# Substitutions in a nanobody against a Streptomyces phosphopantetheinyl transferase

The starting design was a 117-residue nanobody (VHH) modelled against a 4'-phosphopantetheinyl transferase superfamily protein from an unclassified Streptomyces. All structures and outcomes here were computed rather than measured. Residues are numbered sequentially along each chain, not by an antibody scheme.

Target sequence: MPGGQPDPAALELLDAGERERLDRINHPGQATQFVGSRAGARHVLARLLQVSPREIRFGRDSCPECGSSQHGPPIVAHPATPFRISLSHSGGRCLFAVARFPVGVDVEGVREMDTEELGHVALTAAERRHIRALPPGPARHRAFLRCWTRKEAVLKAVGTGIAGDLSAIETHPGSPGSATVAAGVPGTPGTWTVTDLDTPGKWVATAALPSHVPVTVRLQRLPAVPLSISSISDQ

Starting design: QWQLVESGGGLVQAGGSLRLSCTASGFTVSNYVIGWYRQTAGNEREWVAFILSAGHTVYADSVKGRFTISRDNAKNTVYLQMNSLKPEDTAVYYCAAFDFLGRGRSWGQGTPVTVSS

Predicted complex (target, then binder):
Amino acid sequence: MPGGQPDPAALELLDAGERERLDRINHPGQATQFVGSRAGARHVLARLLQVSPREIRFGRDSCPECGSSQHGPPIVAHPATPFRISLSHSGGRCLFAVARFPVGVDVEGVREMDTEELGHVALTAAERRHIRALPPGPARHRAFLRCWTRKEAVLKAVGTGIAGDLSAIETHPGSPGSATVAAGVPGTPGTWTVTDLDTPGKWVATAALPSHVPVTVRLQRLPAVPLSISSISDQ
Amino acid sequence: QWQLVESGGGLVQAGGSLRLSCTASGFTVSNYVIGWYRQTAGNEREWVAFILSAGHTVYADSVKGRFTISRDNAKNTVYLQMNSLKPEDTAVYYCAAFDFLGRGRSWGQGTPVTVSS
């Protein structure tokens, strides 16, 4: 294998289904990221649930809109738990959220993009107007990704994923730090608080929680899943 | 392997109609944004119409009311019905597939359309 080999200890945590998915990943960097993100999520849940990381089994719930298990929200299938989860990764950055209420997270790396073209695909008219008022270049790219990560975090928390009409979800990009977003289906909360996560450098990230939940969101960095044991022992 | 194959281009007189087809293999068209683009010699490729995974459609102002994008999921095919054609619609027409962030963009080979006056 080329450089960027996954950590052997992290590989040993994966279940059979995760190993099959790993075998289908052709890019070595993406394979390493997959293994690291799954191992990290297992370690977090193992501490919270007081079980072995190997014992954690992931699954999917039914989509609250259509009932399909093909695109419903990810869950902890074993052990039984009230915890809800969300995962996102982009370009070597991974976010994992765990909560006793519906939660969504999304992270995207800032990059060159045609915000006019994609704005017609994914944004409301008001969001497009906000972005057009910004200087061309990185400011528009970050504002687009603020809208995008807010929408994705909310849709993950609702449990429908990207099946809905993104151009109908207003995320209020002119409200820095946080906003209230109306979205949902019958049986889910109808309004969500989106919080911009402090992701320095070249990332944009959002967490979404039901608006009735009286909590603040803090980003906590976990040690990277290393090629060496020394950073793990710092726990 | 993602592949997109355009067909249906040709020569047509102004005021006429054509229907372009874009048939996909290696992925399901209803899971992605599918777009039609066009390019004239010496110019950048410009978007014409999109159909979103949920079925919503978006049109460029220059074609709104004249062009209709549609999808047949059973045939894994997206169509562009072009009516009331004008000489300025003359271009090579391309089909593209991508996610909502423009990632994984895949292009067809293009199909030429010529509208004579």

The binder's CDR3 lay against a largely nonpolar patch. Its Phe100 rested on target Val121, Trp148, Ile162 and Leu166, and its Leu101 on target Glu108, Phe144 and Trp148. Binder Arg103 and Arg105 formed salt bridges with target Glu108 and Glu117, respectively.

Binder Val33, Tyr37, Trp47, Phe50 and Leu52 covered the target helix carrying Glu117, His120 and Val121, while His56 in CDR2 hydrogen-bonded to Asp165 in a target loop. This design served as the first lead.

## Step 1: Tyrosine in place of Leu101

For tyrosine in place of binder Leu101, predicted binding to the target was much lower. The leucine had fitted against target Glu108, Phe144 and Trp148, with a backbone hydrogen bond to target Arg111. The variant could not be placed reliably, so its contacts were unknown, but a long, rigid phenol may have been a poor match for that space.

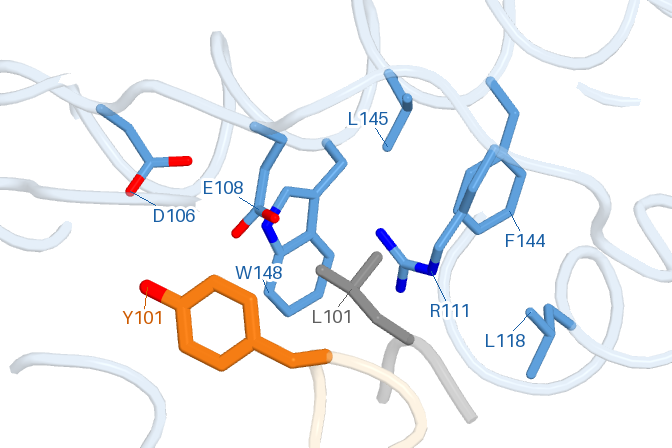
Tyrosine (orange) in place of Leu101 (gray), overlaid on the lead's pose, with target residues in blue, including Glu108, Phe144 and Trp148. Each close-up shows one of several predicted models, with close polar atoms joined by dashes; some don't hold up in repeat predictions, and the text doesn't count them.

## Step 2: Leucine in place of Arg103

With leucine in place of binder Arg103, the prediction was greatly weakened binding relative to the current lead. The arginine had paired with Glu108 on a target strand, despite lying near the like charge of target Arg111. Leucine could not form that salt bridge, which may explain why no dependable pose emerged.

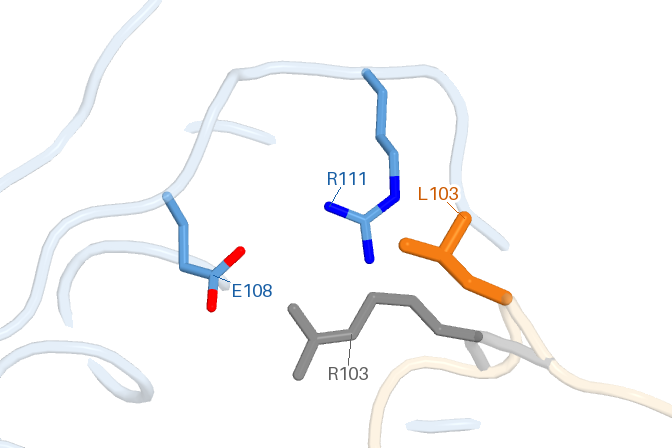
Leucine in place of Arg103, overlaid on the lead's pose beside target Glu108 and Arg111.

## Step 3: Phenylalanine in place of Leu101

Phenylalanine in place of binder Leu101 appeared highly detrimental to predicted binding. As with tyrosine, the binder's position became uncertain, so the hydroxyl alone was unlikely to have been the problem. The space beside target Phe144 and Trp148 seemed to suit a branched aliphatic side chain better than a ring.

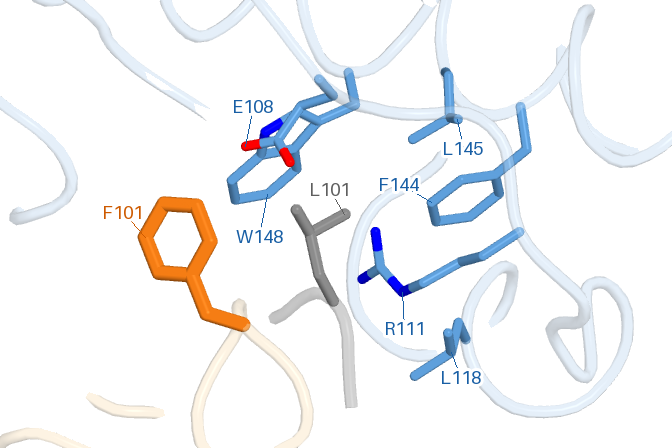
Phenylalanine in place of Leu101, laid onto the lead's pose near target Glu108, Phe144 and Trp148.

## Step 4: Arginine in place of Val33

For arginine in place of binder Val33, modelled binding was far lower. This CDR1 valine had made a nonpolar contact with target Val121. The variant had no trustworthy placement, plausibly because a long, charged side chain was hard to accommodate against a hydrophobic part of the helix.

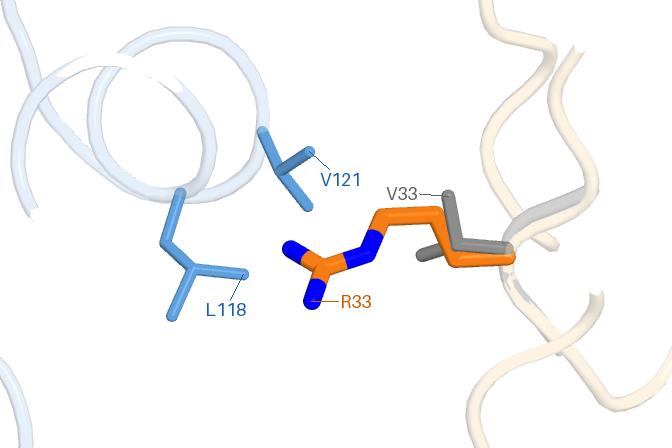
Arginine in place of Val33, overlaid on the lead's pose with target Leu118 and Val121.

## Step 5: Glutamate in place of Leu101

Glutamate in place of binder Leu101 was predicted to weaken binding sharply relative to the current lead. No clear arrangement of the complex resulted. In the old pose, the carboxylate would have sat near target Phe144, Trp148 and the negative Glu108, so both burial of a charge and repulsion were likely costs.

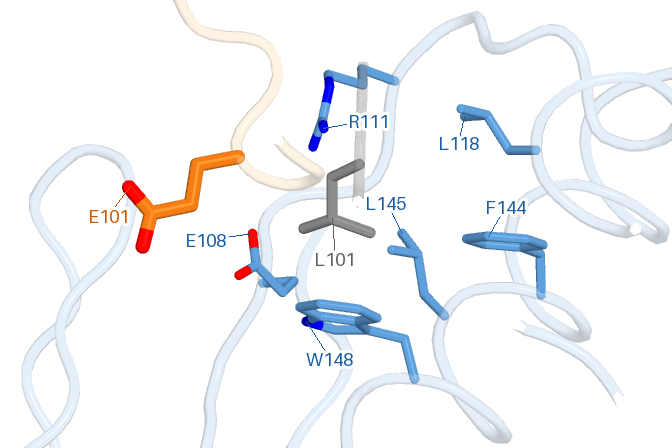
Glutamate in place of Leu101, laid onto the lead's pose near target Glu108, Arg111, Phe144 and Trp148.

## Step 6: Asparagine in place of Val58

Asparagine in place of binder Val58 appeared strongly detrimental to computed binding. The valine, in CDR2, had only grazed target His120, yet the variant could not be positioned with confidence. So light a contact did not explain so large an effect.

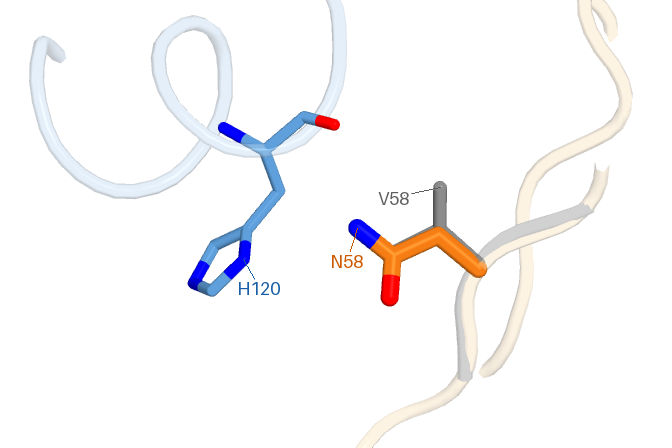
Asparagine in place of Val58, overlaid on the lead's pose next to target His120.

## Step 7: Tyrosine in place of Arg103

For tyrosine in place of binder Arg103, expected binding was much lower. Tyrosine offered bulk and a hydrogen-bonding group, but no positive charge to pair with target Glu108. The pose was too uncertain to read, though the result suggested that size could not stand in for the salt bridge.

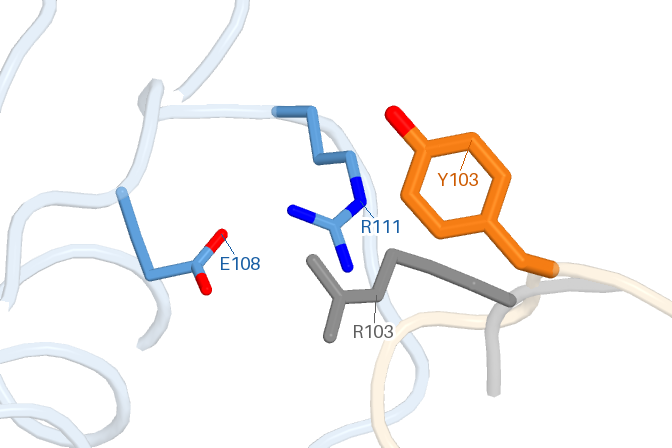
Tyrosine in place of Arg103, laid onto the lead's pose with target Glu108 and Arg111.

## Step 8: Glutamine in place of Arg103

With glutamine in place of binder Arg103, the predicted result was far weaker binding than for the current lead. Although flexible and polar, glutamine is shorter than arginine and neutral, and it gave no reliable pose. Aliphatic, aromatic and polar replacements had now fared alike, pointing to a need for arginine's charge, and perhaps its reach, opposite target Glu108.

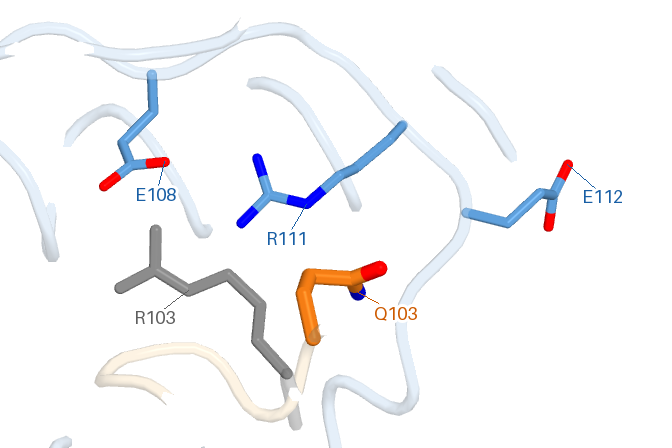
Glutamine in place of Arg103, with target Glu108, Arg111 and Glu112.

## Step 9: Serine in place of Phe100

Serine in place of binder Phe100 appeared severely detrimental to predicted binding. The phenyl ring had spanned target Val121, Trp148, Ile162 and Leu166. A small, polar serine probably left much of that surface uncovered, and the binder's placement was unresolved. The starting design remained the current lead.

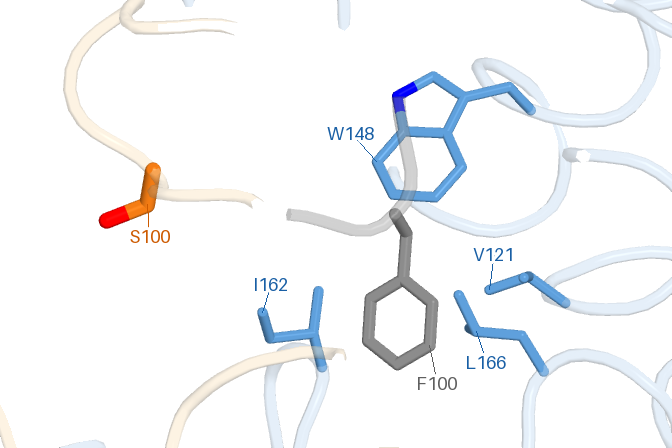
Serine in place of Phe100, overlaid on the lead's pose among target Val121, Trp148, Ile162 and Leu166.

## Step 10: Threonine in place of Leu52

For threonine in place of binder Leu52, predicted binding to the target was much higher. Both residues rested against target Val121 from CDR2, so the contacts did not account for the gain. The shorter, beta-branched threonine may have let the binder settle more comfortably on the helix. Thr52 was carried forward in the new lead.

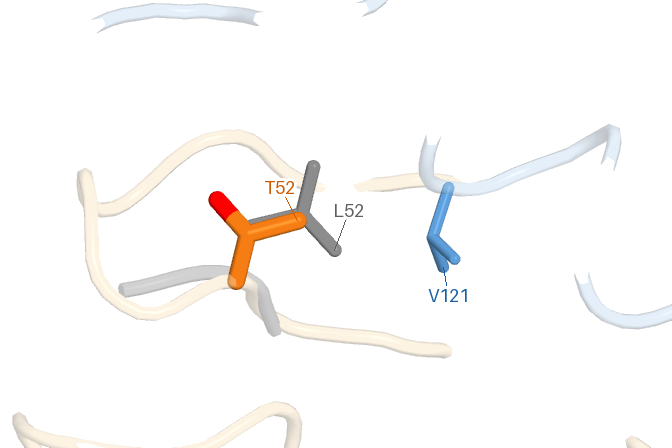
Threonine in place of Leu52, beside target Val121.

## Step 11: Histidine in place of Phe100

Histidine in place of binder Phe100 left computed binding essentially unchanged relative to the current lead. The smaller ring still met target Val121, Trp148 and Leu166, but no longer packed against Ile162. A flat aromatic side chain seemed sufficient here even when fairly polar. The lead kept Phe100.

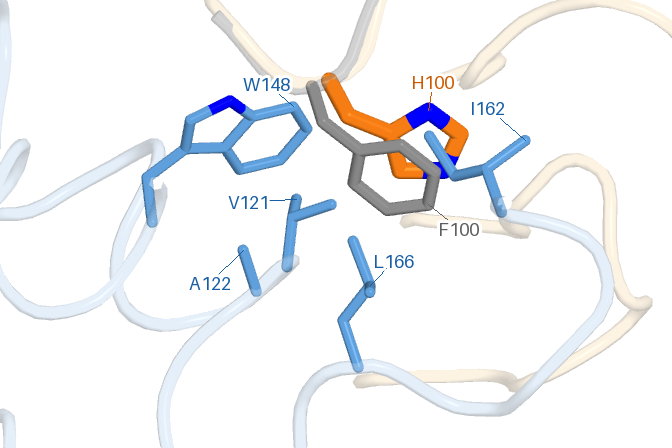
Histidine in place of Phe100, with target Val121, Trp148, Ile162 and Leu166.

## Step 12: Tyrosine in place of Phe100

Tyrosine in place of binder Phe100 appeared beneficial to predicted binding. It retained phenylalanine's packing against target Val121, Trp148, Ile162 and Leu166, consistent with a ring suiting this patch. No hydrogen bond from the added hydroxyl to the target was seen, so the contacts left the improvement unexplained. Tyr100 joined Thr52 in the current lead.

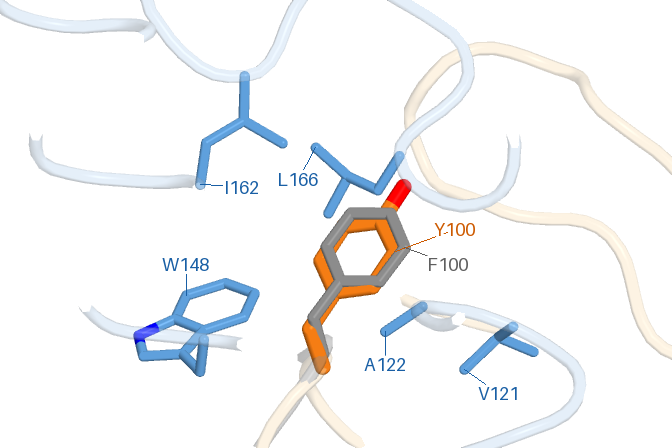
Tyrosine in place of Phe100, among target Val121, Trp148, Ile162 and Leu166.

## Step 13: Tyrosine in place of Gly102

For tyrosine in place of binder Gly102, modelled binding was far lower. The glycine had just brushed target Leu118, and the tyrosine found no consistent partner on the target. Its neighbours also suffered: binder Leu101 lost its packing against target Met113, and binder Arg103 its packing against target Arg111. Glycine's small size or backbone freedom probably allowed CDR3 to seat those residues. The substitution was not kept.

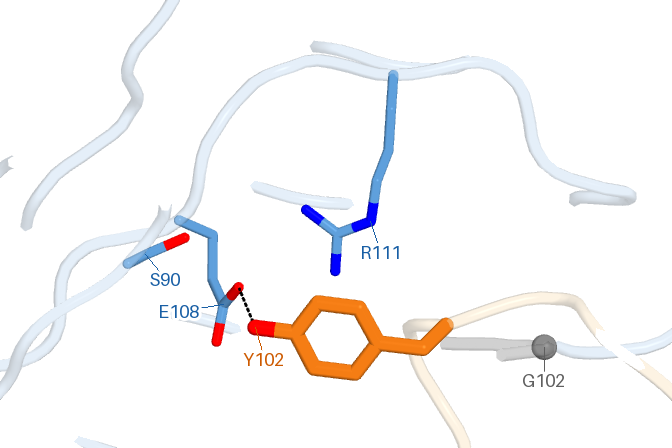
Tyrosine in place of Gly102, with the earlier binder laid onto the variant's pose near target Ser90, Glu108 and Arg111.

## Step 14: Methionine in place of Ala54

With methionine in place of binder Ala54, binding was predicted to be about the same as for the current lead. The alanine, in CDR2, had scarcely reached Ala163 and Gly164 in a target loop, whereas methionine lay against Gly164. A flexible side chain on such a small loop residue may have buried too little surface to matter. Ala54 stayed.

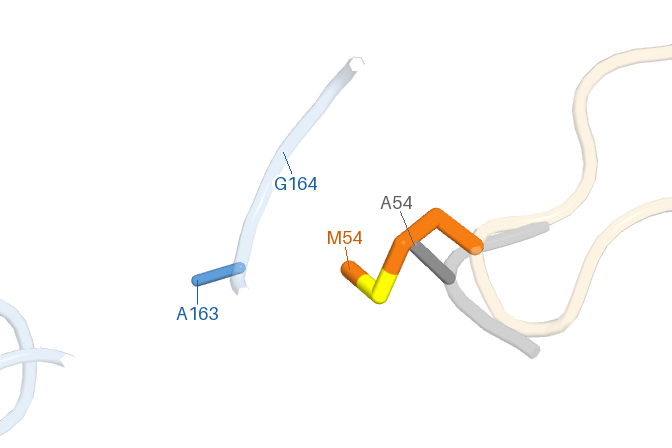
Methionine in place of Ala54, next to target Ala163 and Gly164.

## Step 15: Aspartate in place of Tyr100

Aspartate in place of binder Tyr100 appeared highly detrimental to expected binding. It exchanged the ring covering target Val121, Trp148, Ile162 and Leu166 for a short, charged group, and no credible pose remained. As with serine, lost packing was a likely cause, here perhaps compounded by charge in nonpolar surroundings. The lead retained Tyr100.

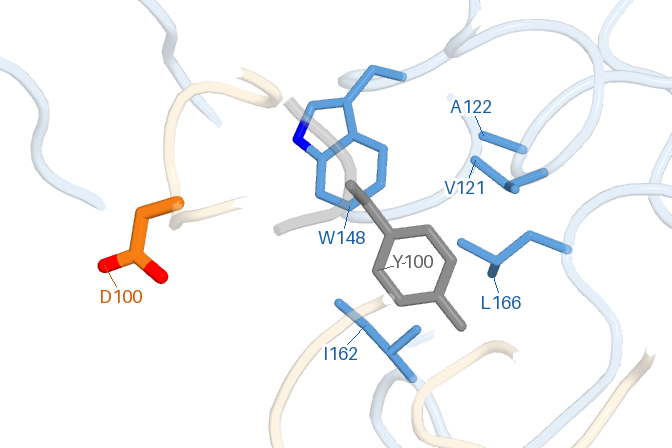
Aspartate in place of Tyr100, overlaid on the lead's pose among target Val121, Trp148, Ile162 and Leu166.

## Step 16: Phenylalanine in place of Ala54

For phenylalanine in place of binder Ala54, predicted binding was roughly steady. The ring extended along target Ile162, Ala163 and Gly164, where alanine had made only glancing contact. As with methionine, added packing on this loop seemed to contribute little, and the lead was unchanged.

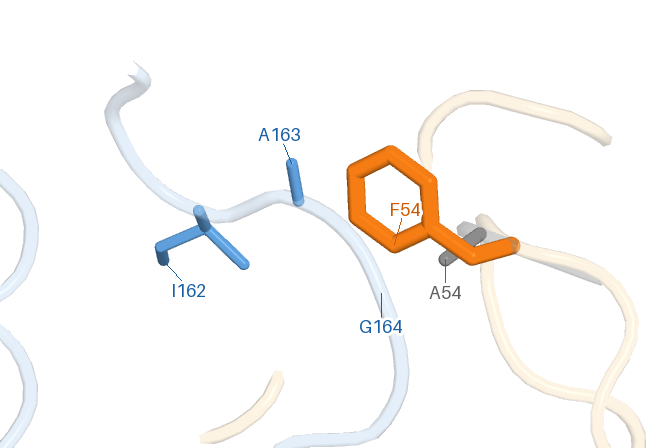
Phenylalanine in place of Ala54, alongside target Ile162, Ala163 and Gly164.

## The resulting design

The best design of the series carried threonine in place of Leu52 and tyrosine in place of Phe100. Its predicted binding was far better than that of the starting design, and its interface was modelled with moderate confidence.

Final sequence: QWQLVESGGGLVQAGGSLRLSCTASGFTVSNYVIGWYRQTAGNEREWVAFITSAGHTVYADSVKGRFTISRDNAKNTVYLQMNSLKPEDTAVYYCAAFDYLGRGRSWGQGTPVTVSS

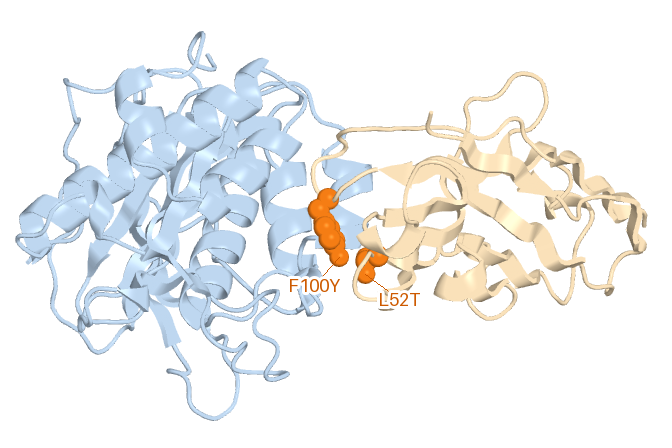
The final complex, with the target in pale blue, the binder in pale orange, and binder Thr52 and Tyr100 as orange spheres.

## What this target wants from a binder

The predictions favored an interface built around CDR3. Binder position 100 needed an aromatic ring against target Val121, Trp148 and Leu166, with tyrosine best and histidine about equal to phenylalanine. Leucine was preferred at 101, beside target Phe144 and Trp148, followed by glycine at 102 and by arginine at 103 to pair with target Glu108.

Along the target helix, the predictions favored compact binder side chains: threonine over leucine at 52, and valine over the single alternatives tried at 33 and 58. Binder Tyr37, Trp47, Phe50, His56, Phe98 and Arg105 also contacted the target in the final model, but were never varied. Position 54 accepted larger nonpolar residues without a clear gain.

The changes to avoid in the binder, by these predictions, were small polar or acidic residues at 100, rings or a negative charge at 101, bulk at 102, loss of the positive charge at 103, arginine at 33 and asparagine at 58.